# Nanobody mutations at the surface of a bacterial nucleotidyltransferase domain

A phenylalanine, the second of an adjacent pair on a helix, was the most distinctive residue of the site examined here. The target was a bacterial polymerase beta nucleotidyltransferase domain-containing protein, and the binder was a nanobody (VHH).

Target sequence: MKCTIMDDCWESMVNTMSGQLEILQKKFHPIFKRYKVQKAIVFGSFARDEPSVHSDLDLILIQNTDKRFFDRYEGIQIDLVKAAGKYPIDLLIYTPQELEAISHRHFIARALGEGKVIYESE

Starting nanobody sequence: EVQLVESGGGLVQPGRSLTLSCAASGFISDFSLMGWYRQAPGKQRELVALILGEITDYADSVKGRFTISRDNAKNSIYLQMNSLRPEDTALYYCAKNKRRFAFSPNEDSYYWGQGTQVTVSS

Predicted structure:
């Protein structure tokens, strides 16, 4: 659809990107519940309201699990990729204890500081 | 377009130790999934160890004997191999995930080095 009025086109593009995160959040909610995710945090360009059509969706999941690192991604990765549609996902799964241990690292501290919580279990 | 160069392989007697190094041409970060794989003649390439930030994981066959580490200042990862056995004989590859995902079974999801040969025999 071509834009014929510049102001409407600008507003539609901005709102569409913000609306995309809301849509993704709704699609992800049942997945996070099924896999007993405690908390999900989006960071990066989506969290800074700077996404583009080429942006990755950057996620940190917090999960209380005894699974070894390789086993944590089984199932949930495929389900989230399918729900994300066109957006590639960078997915990081930590236990609460692991996240606390690395929370001082510059990248993690920035991600947690700018991040938006999109899911939190009761 | 990351180049990975392995070194440190060689011929050693059973029970001895070797340290493998992998230097990356591009920047690596705490969120670059990197690891070591190995391939013995006539067998499929198998995972040996992975590192993502401070999280490490190992194949059962090498737990307690091998240690993976990362030095971001040298843009390198290492594999300390202790108590080597003849069955550890293989071509050892350094790998880096093209995305920040922690795990993918698809070999096309990784950049690969050329490999360094480890031969354990008397």
């Amino acid at each position: 659809m071509k834009c014929t009025i510049m102001d409407d086109c600008w507003e539609s593009m901005v709102n569409t990107m913000s609306g995309q995160l809301e849509i993704l959040q709704k699609k992800f909610h049942p997945i996070f519940k099924r896999y007993k995710v405690q908390k999900a945090i989006v960071f990066g360009s989506f969290a800074r309201d700077e996404p583009s059509v080429h942006s990755d969706l950057d996620l940190i999941l917090i999960q209380n699990t005894d699974k070894r690192f390789f086993d944590r991604y089984e199932g949930i990765q495929i389900d989230l990729v399918k729900a994300a549609g066109k957006y590639p996902i960078d997915l990081l799964i930590y236990t609460p204890q692991e996240l606390e241990a690395i929370s001082h690292r510059h990248f993690i501290a920035r991600a947690l500081g700018e991040g938006k919580v999109i899911y939190e279990s009761e | 377009e990351v180049q990975l160069v392995e070194s440190g392989g060689g011929l050693v007697q059973p029970g001895r130790s070797l340290t493998l190094s992998c230097a990356a041409s591009g920047f690596i970060s705490d969120f670059s999934l990197m690891g070591w794989y190995r391939q013995a003649p006539g067998k499929q390439r198998e995972l040996v160890a992975l590192i993502l930030g401070e999280i490490t994981d190992y194949a059962d066959s090498v737990k307690g004997r091998f240690t993976i580490s990362r030095d971001n200042a040298k843009n390198s990862i290492y594999l300390q191999m202790n108590s080597l056995r003849p069955e550890d004989t293989a071509l050892y590859y350094c790998a880096k995930n093209k995305r920040r995902f922690a795990f993918s079974p698809n070999e096309d999801s990784y950049y690969w080095g050329q490999g360094t040969q480890v031969t354990v025999s008397s």

Nothing was measured in the laboratory: every structure was predicted, and every effect was judged from the computed interface. Each mutant was made from and compared with the working design, the best variant up to that point.

## 1. D57V

Valine replaced D57 in CDR2 of the starting nanobody, which could not be placed on the target reliably enough to assign contacts. Predicted affinity decreased. The mutant's placement was also uncertain, so no contact could explain the cost of exchanging a carboxylate for a branched hydrocarbon.

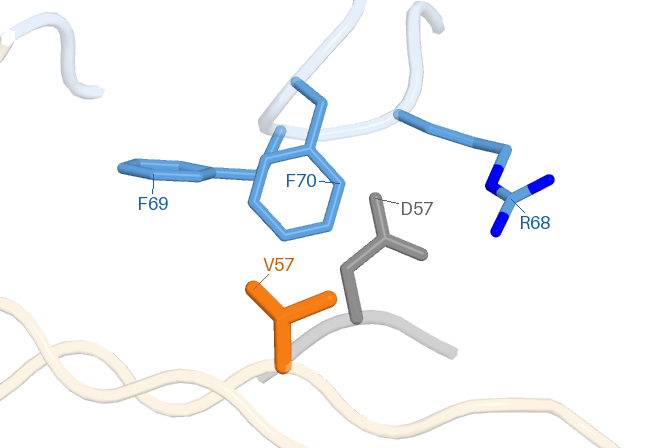
Binder mutation D57V near target R68, F69 and F70, with the old side chain in gray, the new one in orange and target residues in blue. Here and below, any dashes link polar atoms that lie close in one sampled model; a bond that most other predictions lack is treated as absent in the text.

## 2. L50Y and F103Y

Tyrosines replaced binder L50 in CDR2 and F103 in CDR3, neither of which had defined contacts. Predicted affinity was essentially unchanged, and the starting design was retained. In the mutant, Y50 lay against target F69 and F70, while Y103 met target F70 and Y73 and hydrogen-bonded through its backbone to target Q77. Plausible contacts alone thus did not guarantee an improvement.

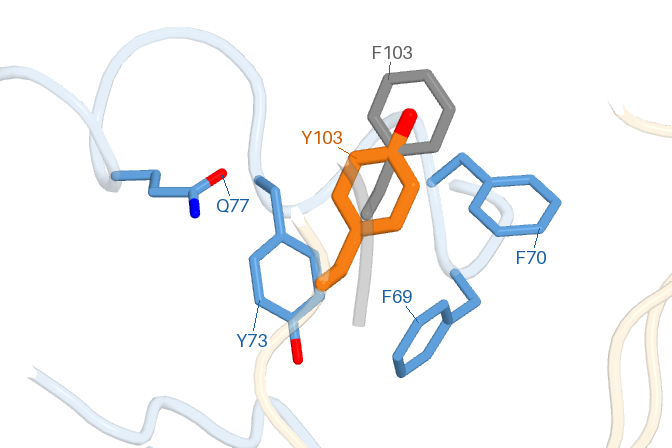
Binder mutation F103Y with target F69, F70, Y73 and Q77.

## 3. R100K and F101L

In CDR3, where the original contacts were likewise unknown, R100 became lysine and F101 became leucine. The pair made no appreciable difference to predicted affinity. Charge and hydrophobicity were conserved, but without a dependable model of the complex, little could be inferred about either position.

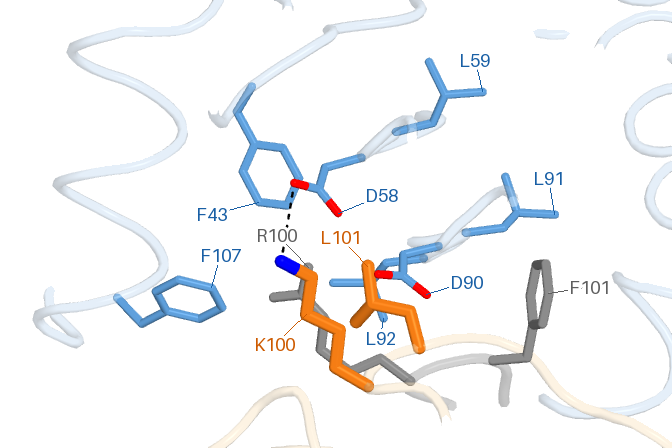
Binder mutations R100K and F101L with target residues including F43, D58, D90, L92 and F107.

## 4. L33A and D57E

Binder L33 in CDR1 was shortened to alanine and D57 in CDR2 lengthened to glutamate, again with no established partners for the old residues. Predicted affinity increased, and this mutant became the working design.

Binder E57 rested against target R68, F69 and F70, forming a salt bridge with the arginine and hydrogen bonds to the backbone of the phenylalanines. Binder A33 only grazed target F70. Glutamate's extra methylene may have brought the carboxylate within reach of its partners, and alanine may have relieved crowding, but the contributions were not separated.

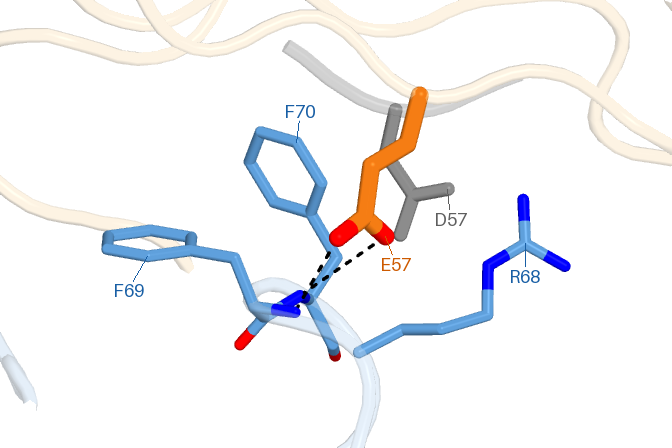
Binder mutation D57E beside target R68, F69 and F70.

## 5. Y58W and R99F

Tryptophan replaced CDR2 residue Y58, whose backbone hydrogen-bonded to target R68, and phenylalanine replaced CDR3 residue R99, which formed salt bridges with target D56 and D90. A decrease in predicted affinity followed, and the nanobody no longer had a well-defined position. Lost charge pairing was a plausible cause, although the bulkier tryptophan could also have contributed.

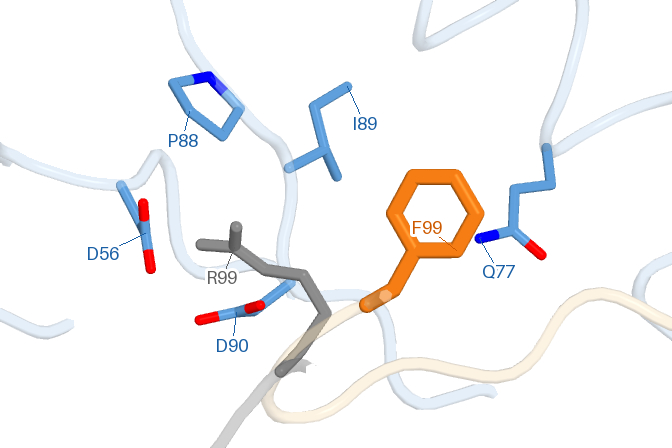
Binder mutation R99F with target D56, Q77, P88, I89 and D90.

## 6. F31A

Binder F31 in CDR1, which nestled against target R105, F107 and I108, was cut back to alanine. Predicted affinity fell, and the modelled complex became unreliable. A methyl group probably could not cover the largely hydrophobic patch that the ring had occupied.

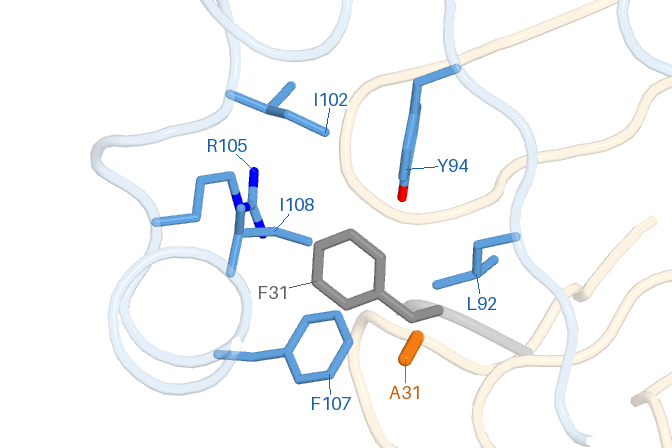
Binder mutation F31A with target residues including R105, F107 and I108.

## 7. R99T

Binder R99, the partner of target D56 and D90, was next changed on its own, to threonine. The mutation decreased predicted affinity and left the new contacts unresolved. This isolated a role for the arginine, most likely in carrying positive charge to the acidic pair, which a short neutral residue could not do.

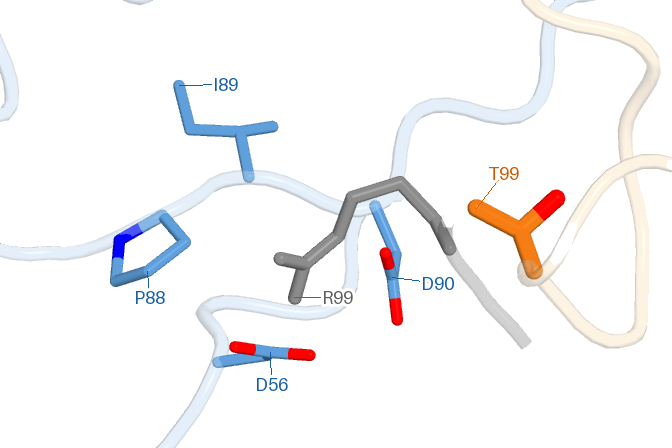
Binder mutation R99T near target D56, P88, I89 and D90.

## 8. F31L

Leucine took the place of binder F31, the ring adjoining target R105, F107 and I108. Predicted affinity decreased sharply, and no trustworthy placement emerged. Together with the alanine result, this suggested that the patch preferred a flat aromatic ring to an aliphatic group. The contacts did not explain why leucine cost more than alanine.

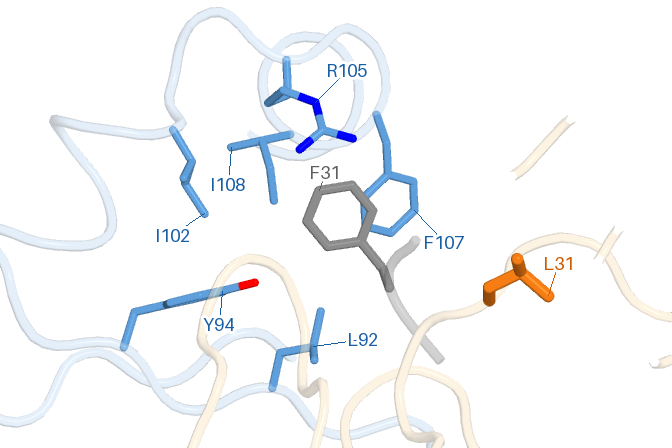
Binder mutation F31L, overlaid on the earlier design's pose, with target residues including R105, F107 and I108.

## 9. E57W

Binder E57, which engaged target R68 and the backbone of target F69 and F70, was mutated to tryptophan. The result was a large decrease in predicted affinity, with the nanobody's orientation left in doubt. An indole cannot reproduce a carboxylate's salt bridge or accept hydrogen bonds as it does. Like the earlier valine, it pointed to a need for an acid here.

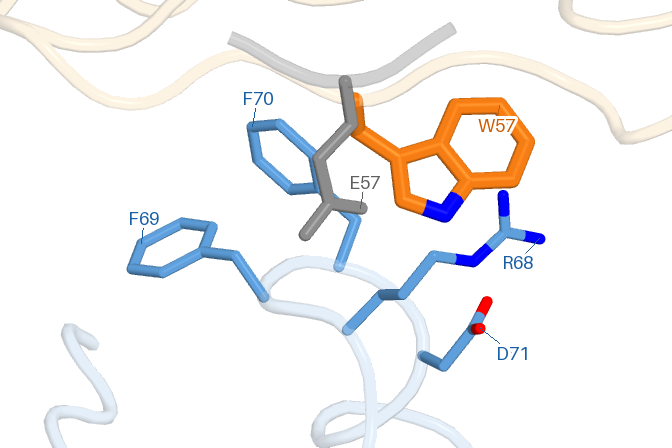
Binder mutation E57W with target R68, F69, F70 and D71.

## 10. L52W

In CDR2, L52 sat among target F69, F70 and L92 and was enlarged to tryptophan. Predicted affinity declined. The new contacts could not be determined, but a space that suited leucine may have been too tight for a rigid double ring.

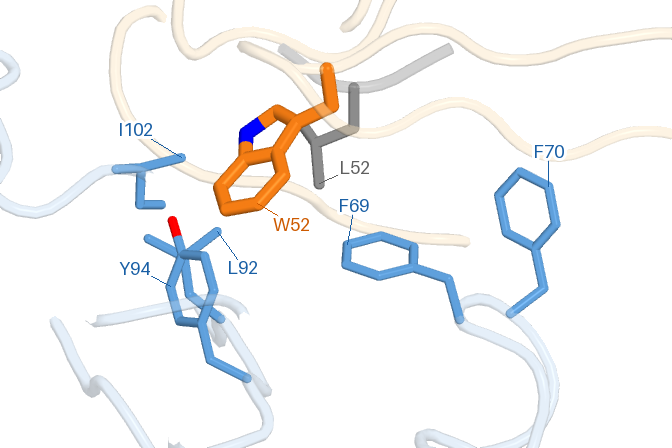
Binder mutation L52W with target F69, F70, L92, Y94 and I102.

## 11. F103Y

Binder F103, which leaned on target F70 and Y73, was changed to tyrosine, this time alone. Predicted affinity increased, and the mutation joined L33A and D57E in the working design.

Y103 kept those aromatic neighbours and added a backbone-to-backbone hydrogen bond with L91 on a target strand. Elsewhere, binder E57 came near the similarly charged target D71. Because the new bond did not involve the hydroxyl, tyrosine probably acted indirectly, by adjusting how the loop sat. Its earlier neutral showing may have reflected the accompanying L50Y or the different background.

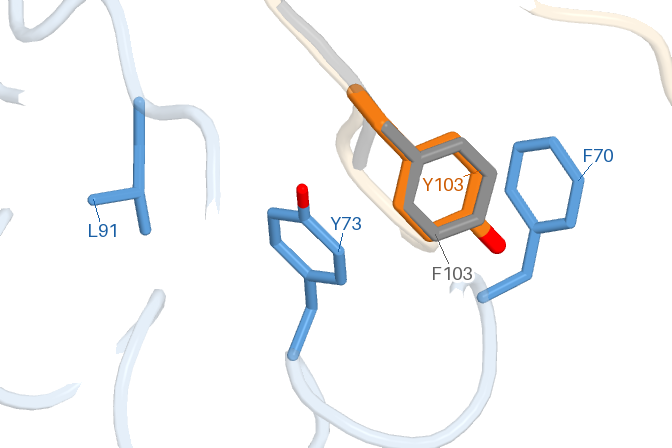
Binder mutation F103Y beside target F70, Y73 and L91.

## 12. A102G

Glycine replaced CDR3 residue A102, which had been in contact with target D90. Predicted affinity increased greatly, and the mutation was carried forward.

G102 itself only brushed target L91 and L92. However, binder R100 gained salt bridges to target D56 and D90, and binder S104 gained a hydrogen bond to target Q77, while binder F31 lost contact with target L92. Removing the methyl group probably provided room or backbone freedom for neighbouring residues to reach their partners.

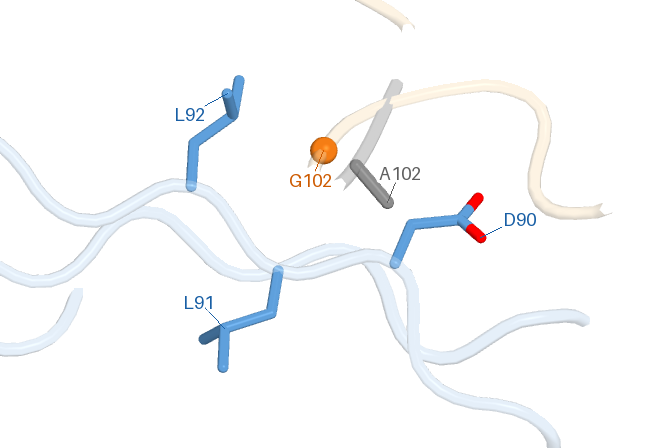
Binder mutation A102G alongside target D90, L91 and L92.

## 13. F101I

Binder F101, in CDR3, touched target F43, D90, L92 and F107 before its mutation to isoleucine. Predicted affinity held about level, and the working design kept phenylalanine. I101 preserved these contacts except that with target F43, and binder I55 gained one with target Y94. Hydrophobic bulk appeared sufficient here, even without a ring.

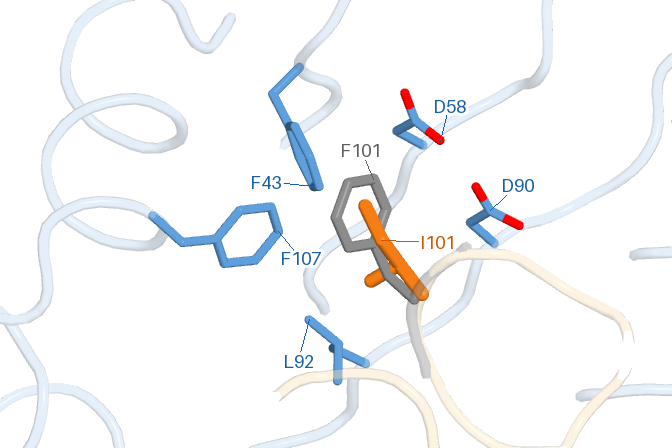
Binder mutation F101I with target F43, D58, D90, L92 and F107.

## 14. Y103R

Arginine replaced binder Y103, which adjoined target F70 and Y73 and shared a backbone hydrogen bond with target L91. Predicted affinity dropped steeply. R103 still reached the same rings, but its backbone bonded to target Q77 instead of L91. Among other shifts, binder S104 lost its bond to target Q77, and binder R99 parted from target P88. A flexible, charged side chain apparently seated the loop less well than an aromatic one.

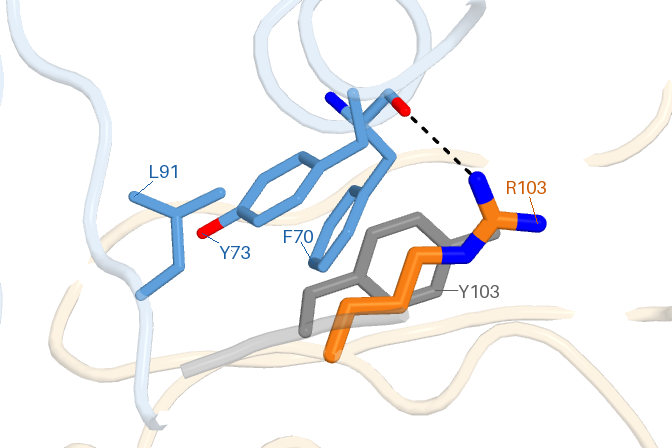
Binder mutation Y103R near target F70, Y73 and L91.

## 15. R99E and Y103I

Binder R99, which paired with target D56 and D90 and touched P88, became glutamate, while binder Y103, next to target F70, Y73 and L91, became isoleucine. Together they greatly decreased predicted affinity.

E99 put negative charge beside the target aspartates. I103 kept the aromatic contacts but, like arginine, exchanged the backbone bond with target L91 for one with Q77. Both repulsion and a displaced loop were plausible causes, and their shares could not be distinguished.

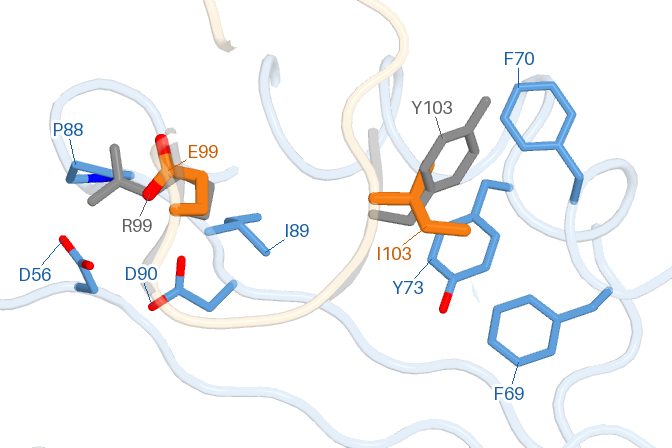
Binder mutations R99E and Y103I with target residues including D56, F70, Y73 and D90.

## 16. L50F

CDR2 residue L50, which lay against target F70, was mutated to phenylalanine. Predicted affinity decreased. F50 still touched that ring, binder E54 gained a salt bridge to target R105, binder I55 met target Y94, and some like charges moved apart. These seemingly favorable changes did not account for the loss.

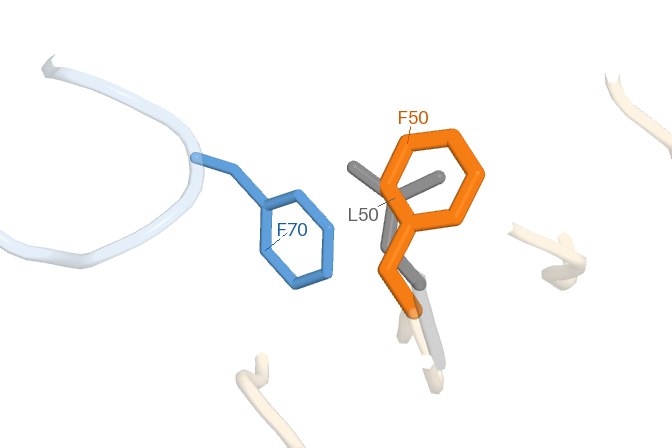
Binder mutation L50F beside target F70.

## The resulting design and the target's preferences

The best design overall was mutant 12, which carried L33A, D57E, A102G and F103Y. Its interface was confidently modelled, and its predicted affinity was far higher than that of the start.

Final nanobody sequence: EVQLVESGGGLVQPGRSLTLSCAASGFISDFSAMGWYRQAPGKQRELVALILGEITEYADSVKGRFTISRDNAKNSIYLQMNSLRPEDTALYYCAKNKRRFGYSPNEDSYYWGQGTQVTVSS

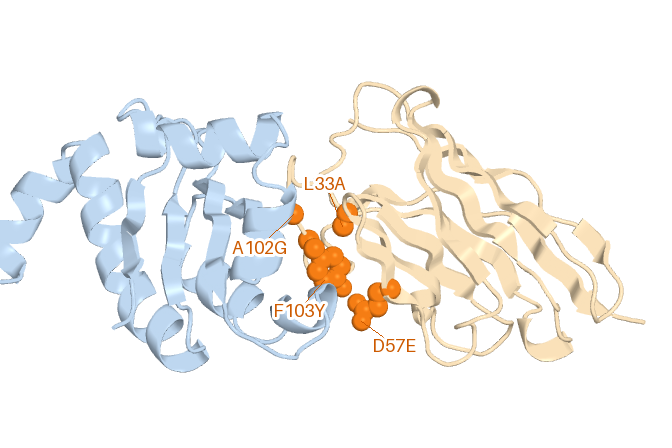
The whole final complex, with the target in pale blue, the binder in pale orange and side chains that differ from the start as orange spheres.

The predictions favored a binder that surrounded target F70 with leucines at 50 and 52 and tyrosine at 103, and that offered phenylalanine at 31 to target R105, F107 and I108. Binder position 101 accepted either phenylalanine or isoleucine. Complementary charges flanked these contacts: glutamate at 57, introduced together with alanine at 33, met target R68 and the F70 backbone, while arginines at 99 and 100 faced the target's acidic cluster of D56, D58 and D90. Glycine was preferred at 102, apparently letting CDR3 settle against that cluster.

The predictions argued against larger aromatics at binder positions 50 and 52, aliphatic residues at 31, hydrophobic residues at 57, loss of the positive charge at 99, and arginine in place of the ring at 103.